The nanobody in this design run covered a patch of helices and adjoining loops on a Transposase IS110-like N-terminal domain-containing protein from Pseudomonadota, a surface where greasy side chains lay among polar and charged ones. All structures and binding changes described here were computed, and none was observed in an experiment.

Target sequence: MQNVTLIGIDLGKHSFHVHCQDKHGNALLRKKFSRTQLIHFLGSCQAATVVMEACSGAQFMARQIADLGHEPKLIYPQFVRPFVKSNKNDFVDAEAICEAASRPSMRFVKPRRQWPPCIGSGTR

Starting nanobody: QVQLVESGGGLVQAGGSLRLSCAASRSSLGPIRMGWYRQAPGKQRELVADIAYNGRTDYADSVKGRFTIARDNAKNTAYLQMNSLKPEDTAVYYCNARILSGGYQDLWGQGTQVTVSS

A model of the two together, with the target as the first chain:
């Protein structure tokens, strides 16, 4: 996906709503994915910043995103809420995540570091 | 089911070059991250280089500028070109493949000895 620099992901239970922007903040893509479809989409994307709310499952997803070659960032949900617009479309939260991430003063939750892969016993 | 087929390695004089290859045995794995780790006697295993499915690379500081990792996604194969080899590069080099779709799985090769004599 050309020119995408920022990807906001709204983490649902069974579906993932994605909002992609260029470096100027122009919306380039809005799409709903399953988990498998999301992984394949991100795998085909050039390196970008990928932002999510810090909620259940976000740390595991951030690890996968880093392994796919992207820069994961997490935002506490309370800091996303001021940017949520009306509930008339399914991508409102993903867009709000991108907007929050674009604020100069936004403080991100640090994703957990990846551990080296293991060989044999004593590791994963 | 999935195996890593490693090749390359061996004995080389300081300043020489070697090329390691690692191929995953199946082509339908989805996005995978591939790379090499190395372990010298008495030391912990350390990352040498890895490459994401989208081509983003990461290198240990000790090999930057001398080693280059590349991949061929159609073949699920990674290559490590090792130039300007030094005695301190002597180690067993282990190929790693991390399958990121489905059940997030790490695969390891059996390891390939690289010995750099001076």
């Amino acid at each position: 996906m050309q020119n995408v620099t920022l990807i906001g992901i709204d983490l649902g239970k069974h579906s993932f709503h994605v909002h992609c922007q260029d470096k100027h903040g122009n919306a380039l893509l809005r799409k709903k994915f399953s988990r498998t479809q999301l992984i394949h989409f991100l795998g085909s994307c050039q390196a970008a910043t990928v932002v999510m709310e810090a909620c259940s499952g976000a740390q595991f997803m951030a690890r996968q995103i880093a392994d796919l070659g992207h820069e994961p960032k997490l935002i506490y949900p309370q800091f996303v809420r001021p940017f949520v617009k009306s509930n008339k479309n399914d991508f409102v939260d993903a867009e709000a995540i991108c907007e929050a991430a674009s604020r100069p003063s936004m403080r991100f939750v640090k994703p957990r570091r990846q551990w080296p892969p293991c060989i044999g016993s004593g590791t994963r | 089911q999935v195996q890593l087929v490693e090749s390359g390695g061996g004995l080389v004089q300081a300043g020489g070059s070697l090329r390691l290859s690692c191929a995953a045995s199946r082509s339908s794995l989805g996005p995978i991250r591939m790379g090499w780790y190395r372990q010298a006697p008495g030391k912990q295993r350390e990352l040498v280089a890895d490459i994401a499915y989208n081509g983003r690379t990461d290198y240990a500081d000790s090999v930057k500028g001398r080693f280059t990792i590349a991949r061929d996604n159609a073949k699920n194969t990674a290559y490590l070109q090792m130039n300007s080899l030094k005695p301190e590069d002597t180690a067993v080099y282990y190929c790693n493949a991390r399958i990121l779709s489905g059940g997030y799985q790490d695969l390891w090769g059996q390891g390939t000895q690289v010995t750099v004599s001076s």

Residues are numbered sequentially along each chain, not by an antibody scheme. At the start, the nanobody's first binding loop, CDR1, lay across target Ile39, His40, Gly43, Asp67 and Leu68. CDR2 reached the neighbouring loops, while CDR3 ran along the helix from Phe60 to Leu68 and, with the framework, touched the target's tail around Pro117. Each round made substitutions in the template, the best design so far.

## Round 1: S101Q

The CDR3 substitution S101Q ranked lower than the starting design. Ser101 had only grazed target Ile39 and His40, and the longer glutamine found no lasting partner. CDR1 also rearranged: Pro31 left target Ile39, His40 and Leu68, and new packing by binder Leu29 and Ile32 apparently did not compensate.

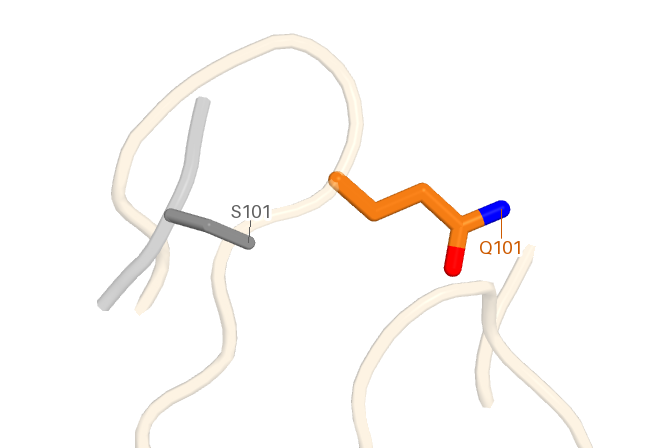
S101Q with the old binder laid onto the new pose, the old side chain gray and the new one orange; target residues, blue in close-ups, are too distant to appear here. Dashes in these pictures mark polar contacts in a single prediction; the text goes by what most predictions agree on, which may be fewer bonds.

## Round 2: R98Q

Predicted affinity fell sharply with R98Q in CDR3. Arg98 had formed a salt bridge with target Asp67 and rested against Pro117, whereas the variant could not be placed reliably. Glutamine is shorter and uncharged, so losing the charge pair was a likely cause.

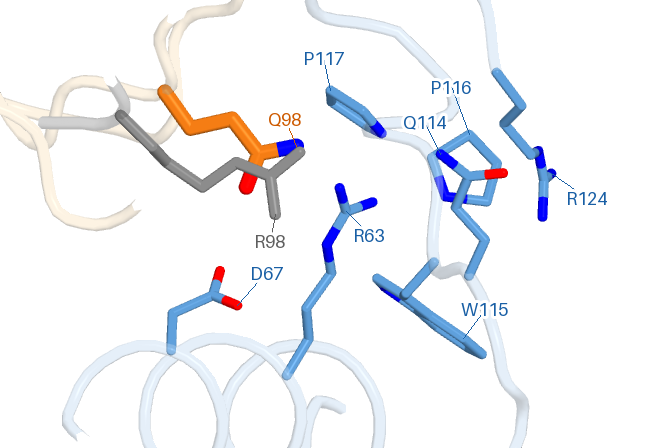
R98Q beside target Arg63, Asp67 and tail residues including Pro117.

## Round 3: L100I

With L100I, also in CDR3, the design ranked higher and became the template. Isoleucine kept leucine's backbone hydrogen bond to target Gln64 and its contacts with Asp67 and Leu68, and added packing against Gln64. Branching nearer the backbone may have fitted this helix more snugly, although binder Arg56 lost its hydrogen bond to target Gly69.

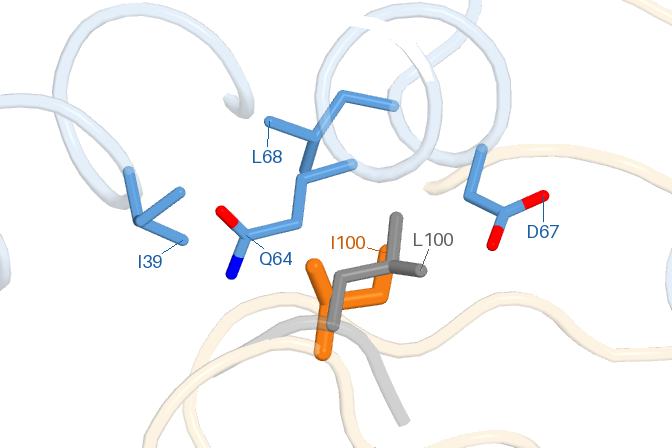
L100I among target Ile39, Gln64, Asp67 and Leu68.

## Round 4: Y104W

Y104W ranked far below the template. In CDR3, Tyr104 had leaned on target Phe60 and Gln64 while hydrogen bonding to Asp67. Tryptophan is bulkier and lacks the hydroxyl, and either difference could explain why no dependable binding pose emerged.

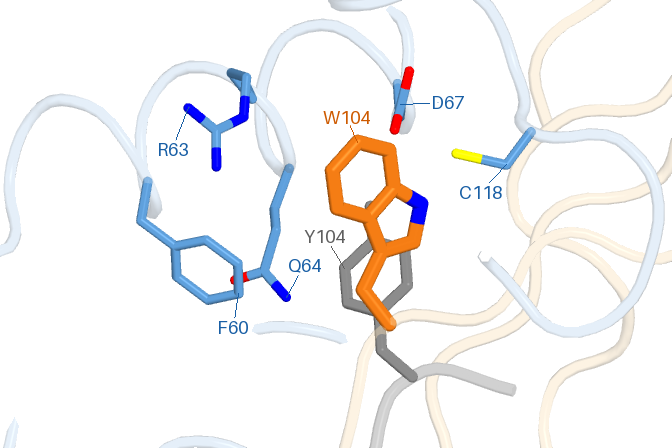
Y104W near target Phe60, Arg63, Gln64, Asp67 and Cys118.

## Round 5: A52W and D106Q

Pairing A52W in CDR2 with D106Q in CDR3 brought a large fall in predicted affinity. Ala52 had sat just within reach of target Asp67, Leu68 and Gly69, while Asp106 had no stable contact in this template. The variant's position was uncertain. Tryptophan may have crowded the helix end, but the two substitutions were not separated.

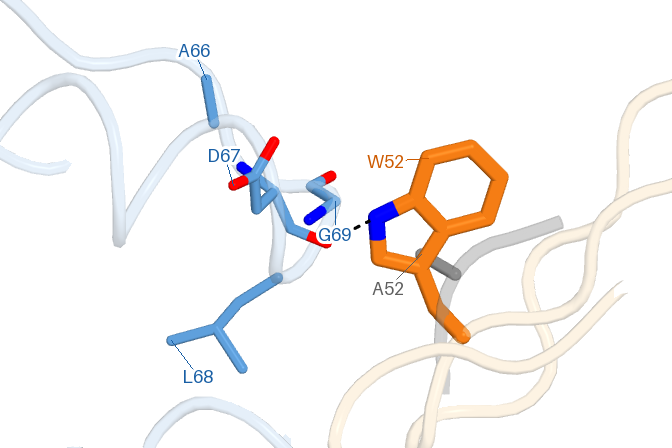
A52W next to target Ala66, Asp67, Leu68 and Gly69.

## Round 6: Y53G and I100V

Together, Y53G in CDR2 and I100V in CDR3 ranked much lower. Glycine traded the tyrosine's packing against target Gly43 for a hydrogen bond between its backbone and that of Asp67. Valine touched target Ile39 and Gln64, but gave up Asp67, Leu68 and the hydrogen bond to Gln64. Trimming both side chains probably loosened the fit, though neither can be blamed alone.

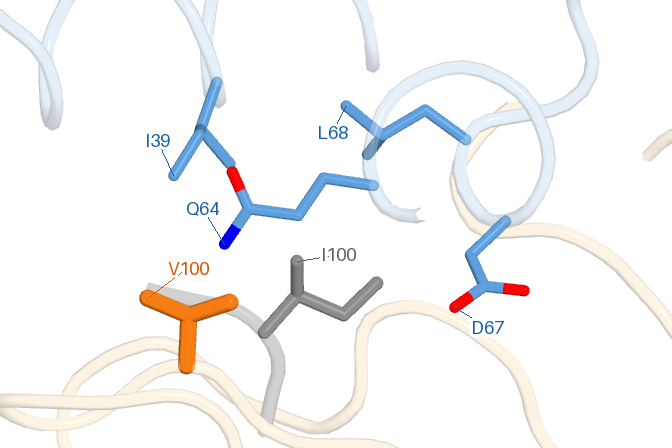
I100V with target Ile39, Gln64, Asp67 and Leu68.

## Round 7: Y104F

Predicted affinity fell with Y104F. The ring stayed on target Phe60 and touched Arg63 instead of Gln64, but without a hydroxyl it lost the hydrogen bond to Asp67. That suggested a polar partner for Asp67 mattered here, although contacts in CDR1 and CDR2 were reshuffled too.

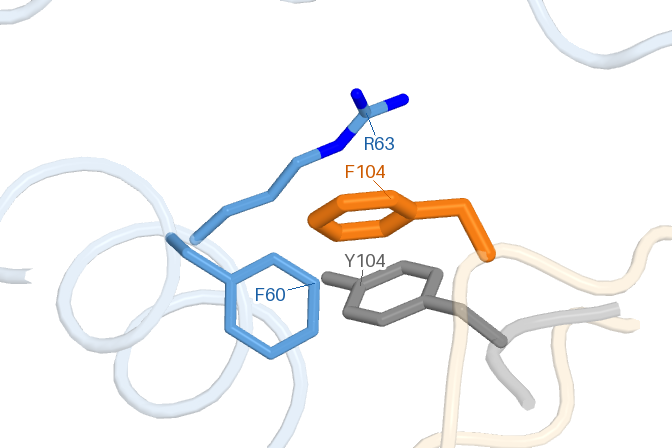
Y104F by target Phe60 and Arg63, with the old binder laid onto the new pose.

## Round 8: G30R and I100V

The combination of G30R in CDR1 and I100V ranked far lower. Gly30 had only brushed target His40, while Ile100 had held Gln64, Asp67 and Leu68. With no trustworthy pose for the variant, the cause stayed unclear. Valine had now appeared in two large drops, but never by itself.

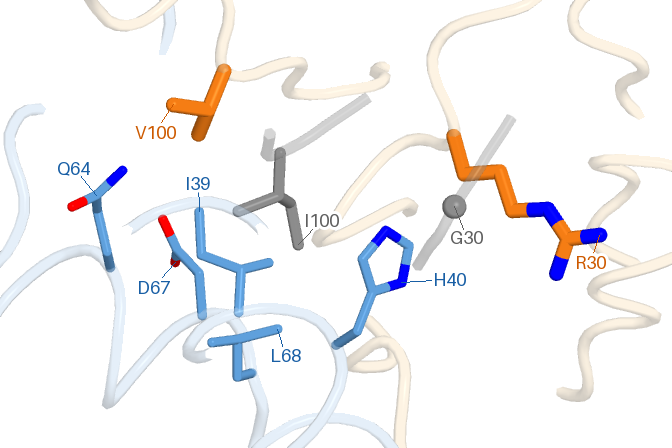
G30R and I100V with target Ile39, His40, Gln64, Asp67 and Leu68.

## Round 9: P31R

P31R sent predicted affinity steeply down. This CDR1 proline had nestled among target Ile39, His40, Gly43 and Leu68, and the arginine variant had no convincing placement. A long, charged side chain probably suited this partly hydrophobic spot poorly, and the loop may also have missed proline's rigidity.

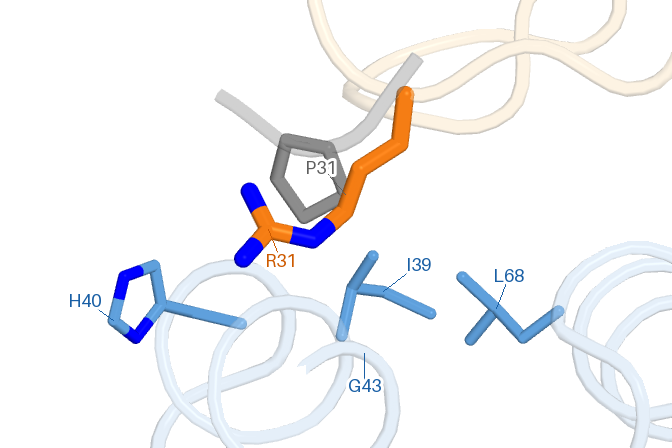
P31R facing target Ile39, His40, Gly43 and Leu68.

## Round 10: R56Q and Y104R

Predicted affinity rose with R56Q in CDR2 and Y104R in CDR3, and both joined Ile100 in the template. Gln56 kept the contact with target Gly69 and added Ala47. Arg104 left Phe60 and Gln64, formed a salt bridge with Asp67, and lay against Trp115 while hydrogen bonding to its backbone. Binder Asp106 also gained a hydrogen bond to the backbone of target Cys118. The new charge pair was a plausible source of the gain, but Gln56 may have contributed.

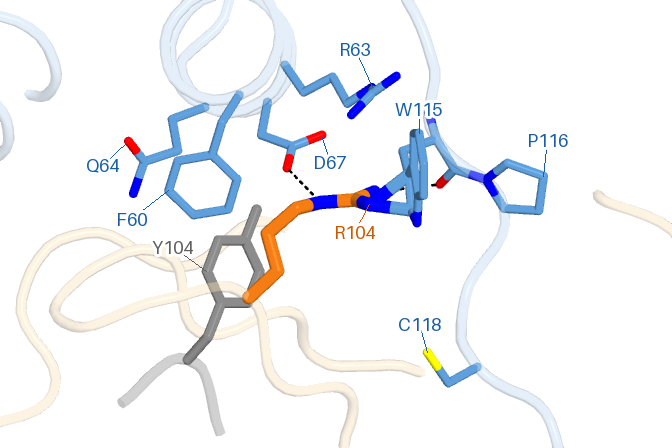
Y104R amid target residues including Phe60, Gln64, Asp67 and Trp115.

## Round 11: R104F

R104F ranked far lower than the new template. Phenylalanine settled against target Phe60, Arg63 and Gln64, giving up the salt bridge to Asp67 and the hold on Trp115. Binder Arg98 also lost its packing against Asp67. As in round 7, aromatic packing seemed a poor replacement for a polar link.

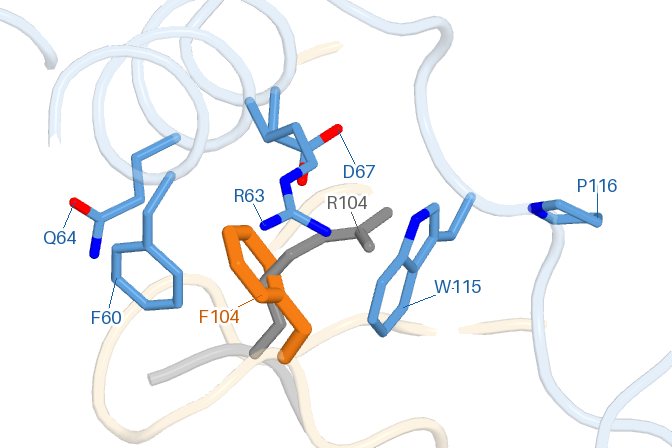
R104F with target Phe60, Arg63, Gln64, Asp67, Trp115 and Pro116.

## Round 12: D106F

D106F left predicted affinity essentially unchanged, and the template kept its aspartate. Asp106 had touched target Pro117 and hydrogen bonded to the Cys118 backbone, whereas phenylalanine made no persistent contact. The pose shifted, and binder Arg98 and Arg104 let go of target Trp115, suggesting that these tail contacts contributed little.

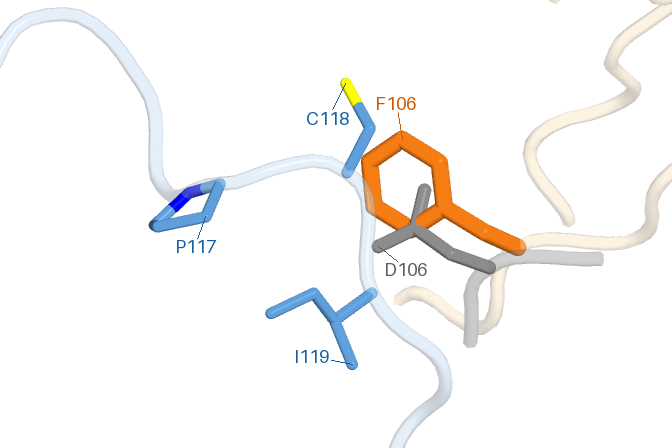
D106F alongside target Pro117, Cys118 and Ile119.

## Round 13: R104G

Removing a side chain with R104G lowered predicted affinity. The links to target Asp67 and Trp115 vanished and the nanobody shifted, with binder Tyr53 and Asn54 making new backbone hydrogen bonds to target Asp67 and Leu68. The contacts did not clearly explain why glycine cost less than phenylalanine had in round 11.

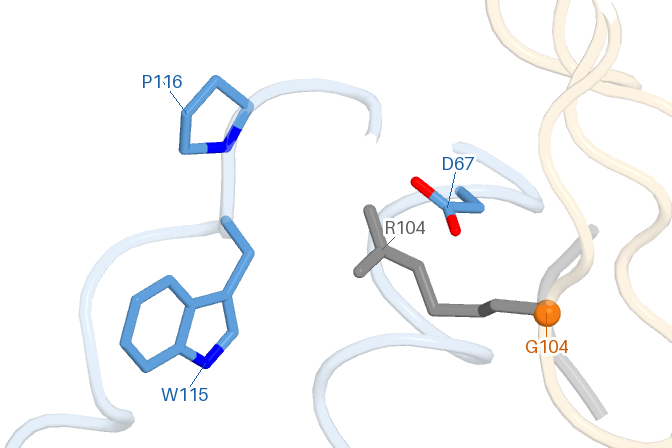
R104G near target Asp67, Trp115 and Pro116.

## Round 14: S101E

S101E ranked higher and was carried into the template. Where serine had skimmed target Ile39 and His40, glutamate packed against Thr36 and hydrogen bonded to His40. The similarly sized glutamine had gained no such hold in round 1, so the carboxylate may have been the better partner for histidine, though the templates differed.

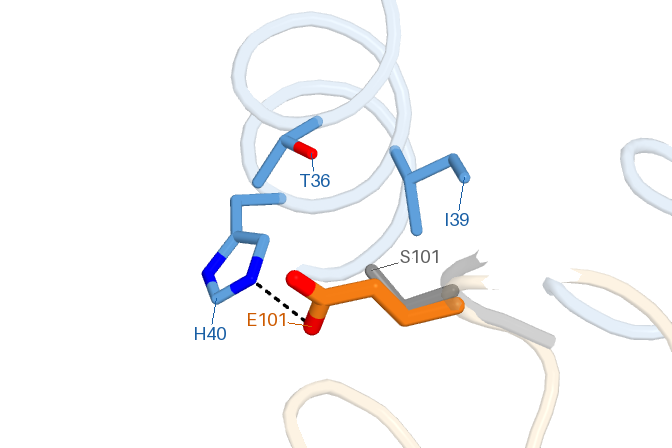
S101E beside target Thr36, Ile39 and His40.

## Round 15: R33Y

A large drop in predicted affinity followed R33Y in CDR1. Arg33 had lain against target Asp67 and hydrogen bonded to its backbone, while the tyrosine variant found no reliable pose. A stiff, neutral ring presumably could not reproduce arginine's reach or its attraction to this acidic spot.

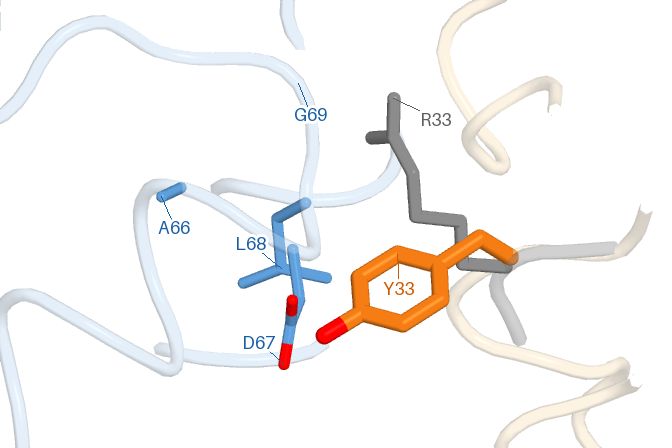
R33Y by target Ala66, Asp67, Leu68 and Gly69, with the variant laid onto the earlier design's pose.

## Round 16: G30T

G30T, in the same loop, ranked much lower. Gly30 had been in marginal contact with target His40, and threonine made no steady contact. The pose moved, pulling binder Pro31 off target Ile39, His40 and Gly43 while binder Ile32 met Asp67 and Leu68. Glycine may have allowed a backbone shape that kept the proline seated.

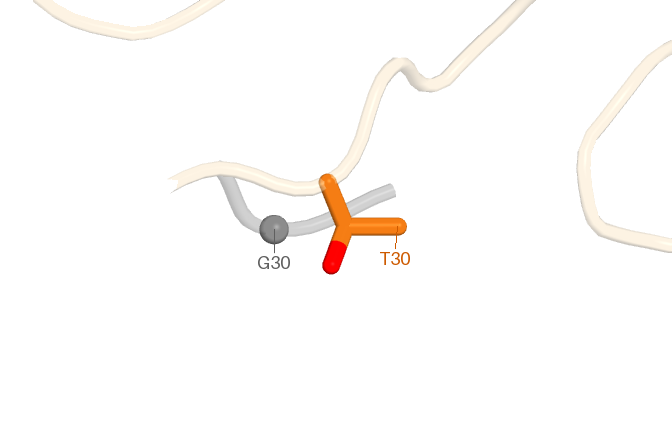
G30T with the old binder laid onto the new pose and no target residue near enough to draw.

## The best design and its lessons

The best design carried R56Q, L100I, S101E and Y104R. It ranked far higher than the start, and its interface was predicted with confidence.

Final nanobody: QVQLVESGGGLVQAGGSLRLSCAASRSSLGPIRMGWYRQAPGKQRELVADIAYNGQTDYADSVKGRFTIARDNAKNTAYLQMNSLKPEDTAVYYCNARIIEGGRQDLWGQGTQVTVSS

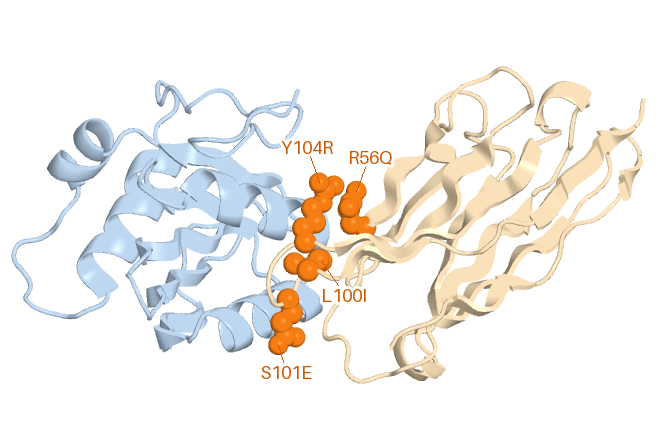
The final complex, with the target pale blue, the binder pale orange and the side chains that differ from the start as orange spheres.

The predictions favored a binder that surrounded target Asp67 with arginines: Arg98 and Arg104 for salt bridges, and Arg33 for a hydrogen bond to its backbone. This held even though Arg104 ended up close to the like-charged target Arg63. Around target Leu68 they favored compact nonpolar side chains, namely binder Pro31, Ile100 and, less certainly, Ala52, with glycine at position 30. Polar groups suited the rim, where binder Glu101 hydrogen bonded to target His40, and the unvaried binder Asn54 to the backbones of Cys45 and Leu68.

The predictions went against larger residues at binder positions 30 and 31, glutamine at 101, and each neutral replacement tried for the arginines at 33, 98 and 104. Contacts with the target's tail looked dispensable, leaving the helices, and Asp67 above all, as the surface to design around.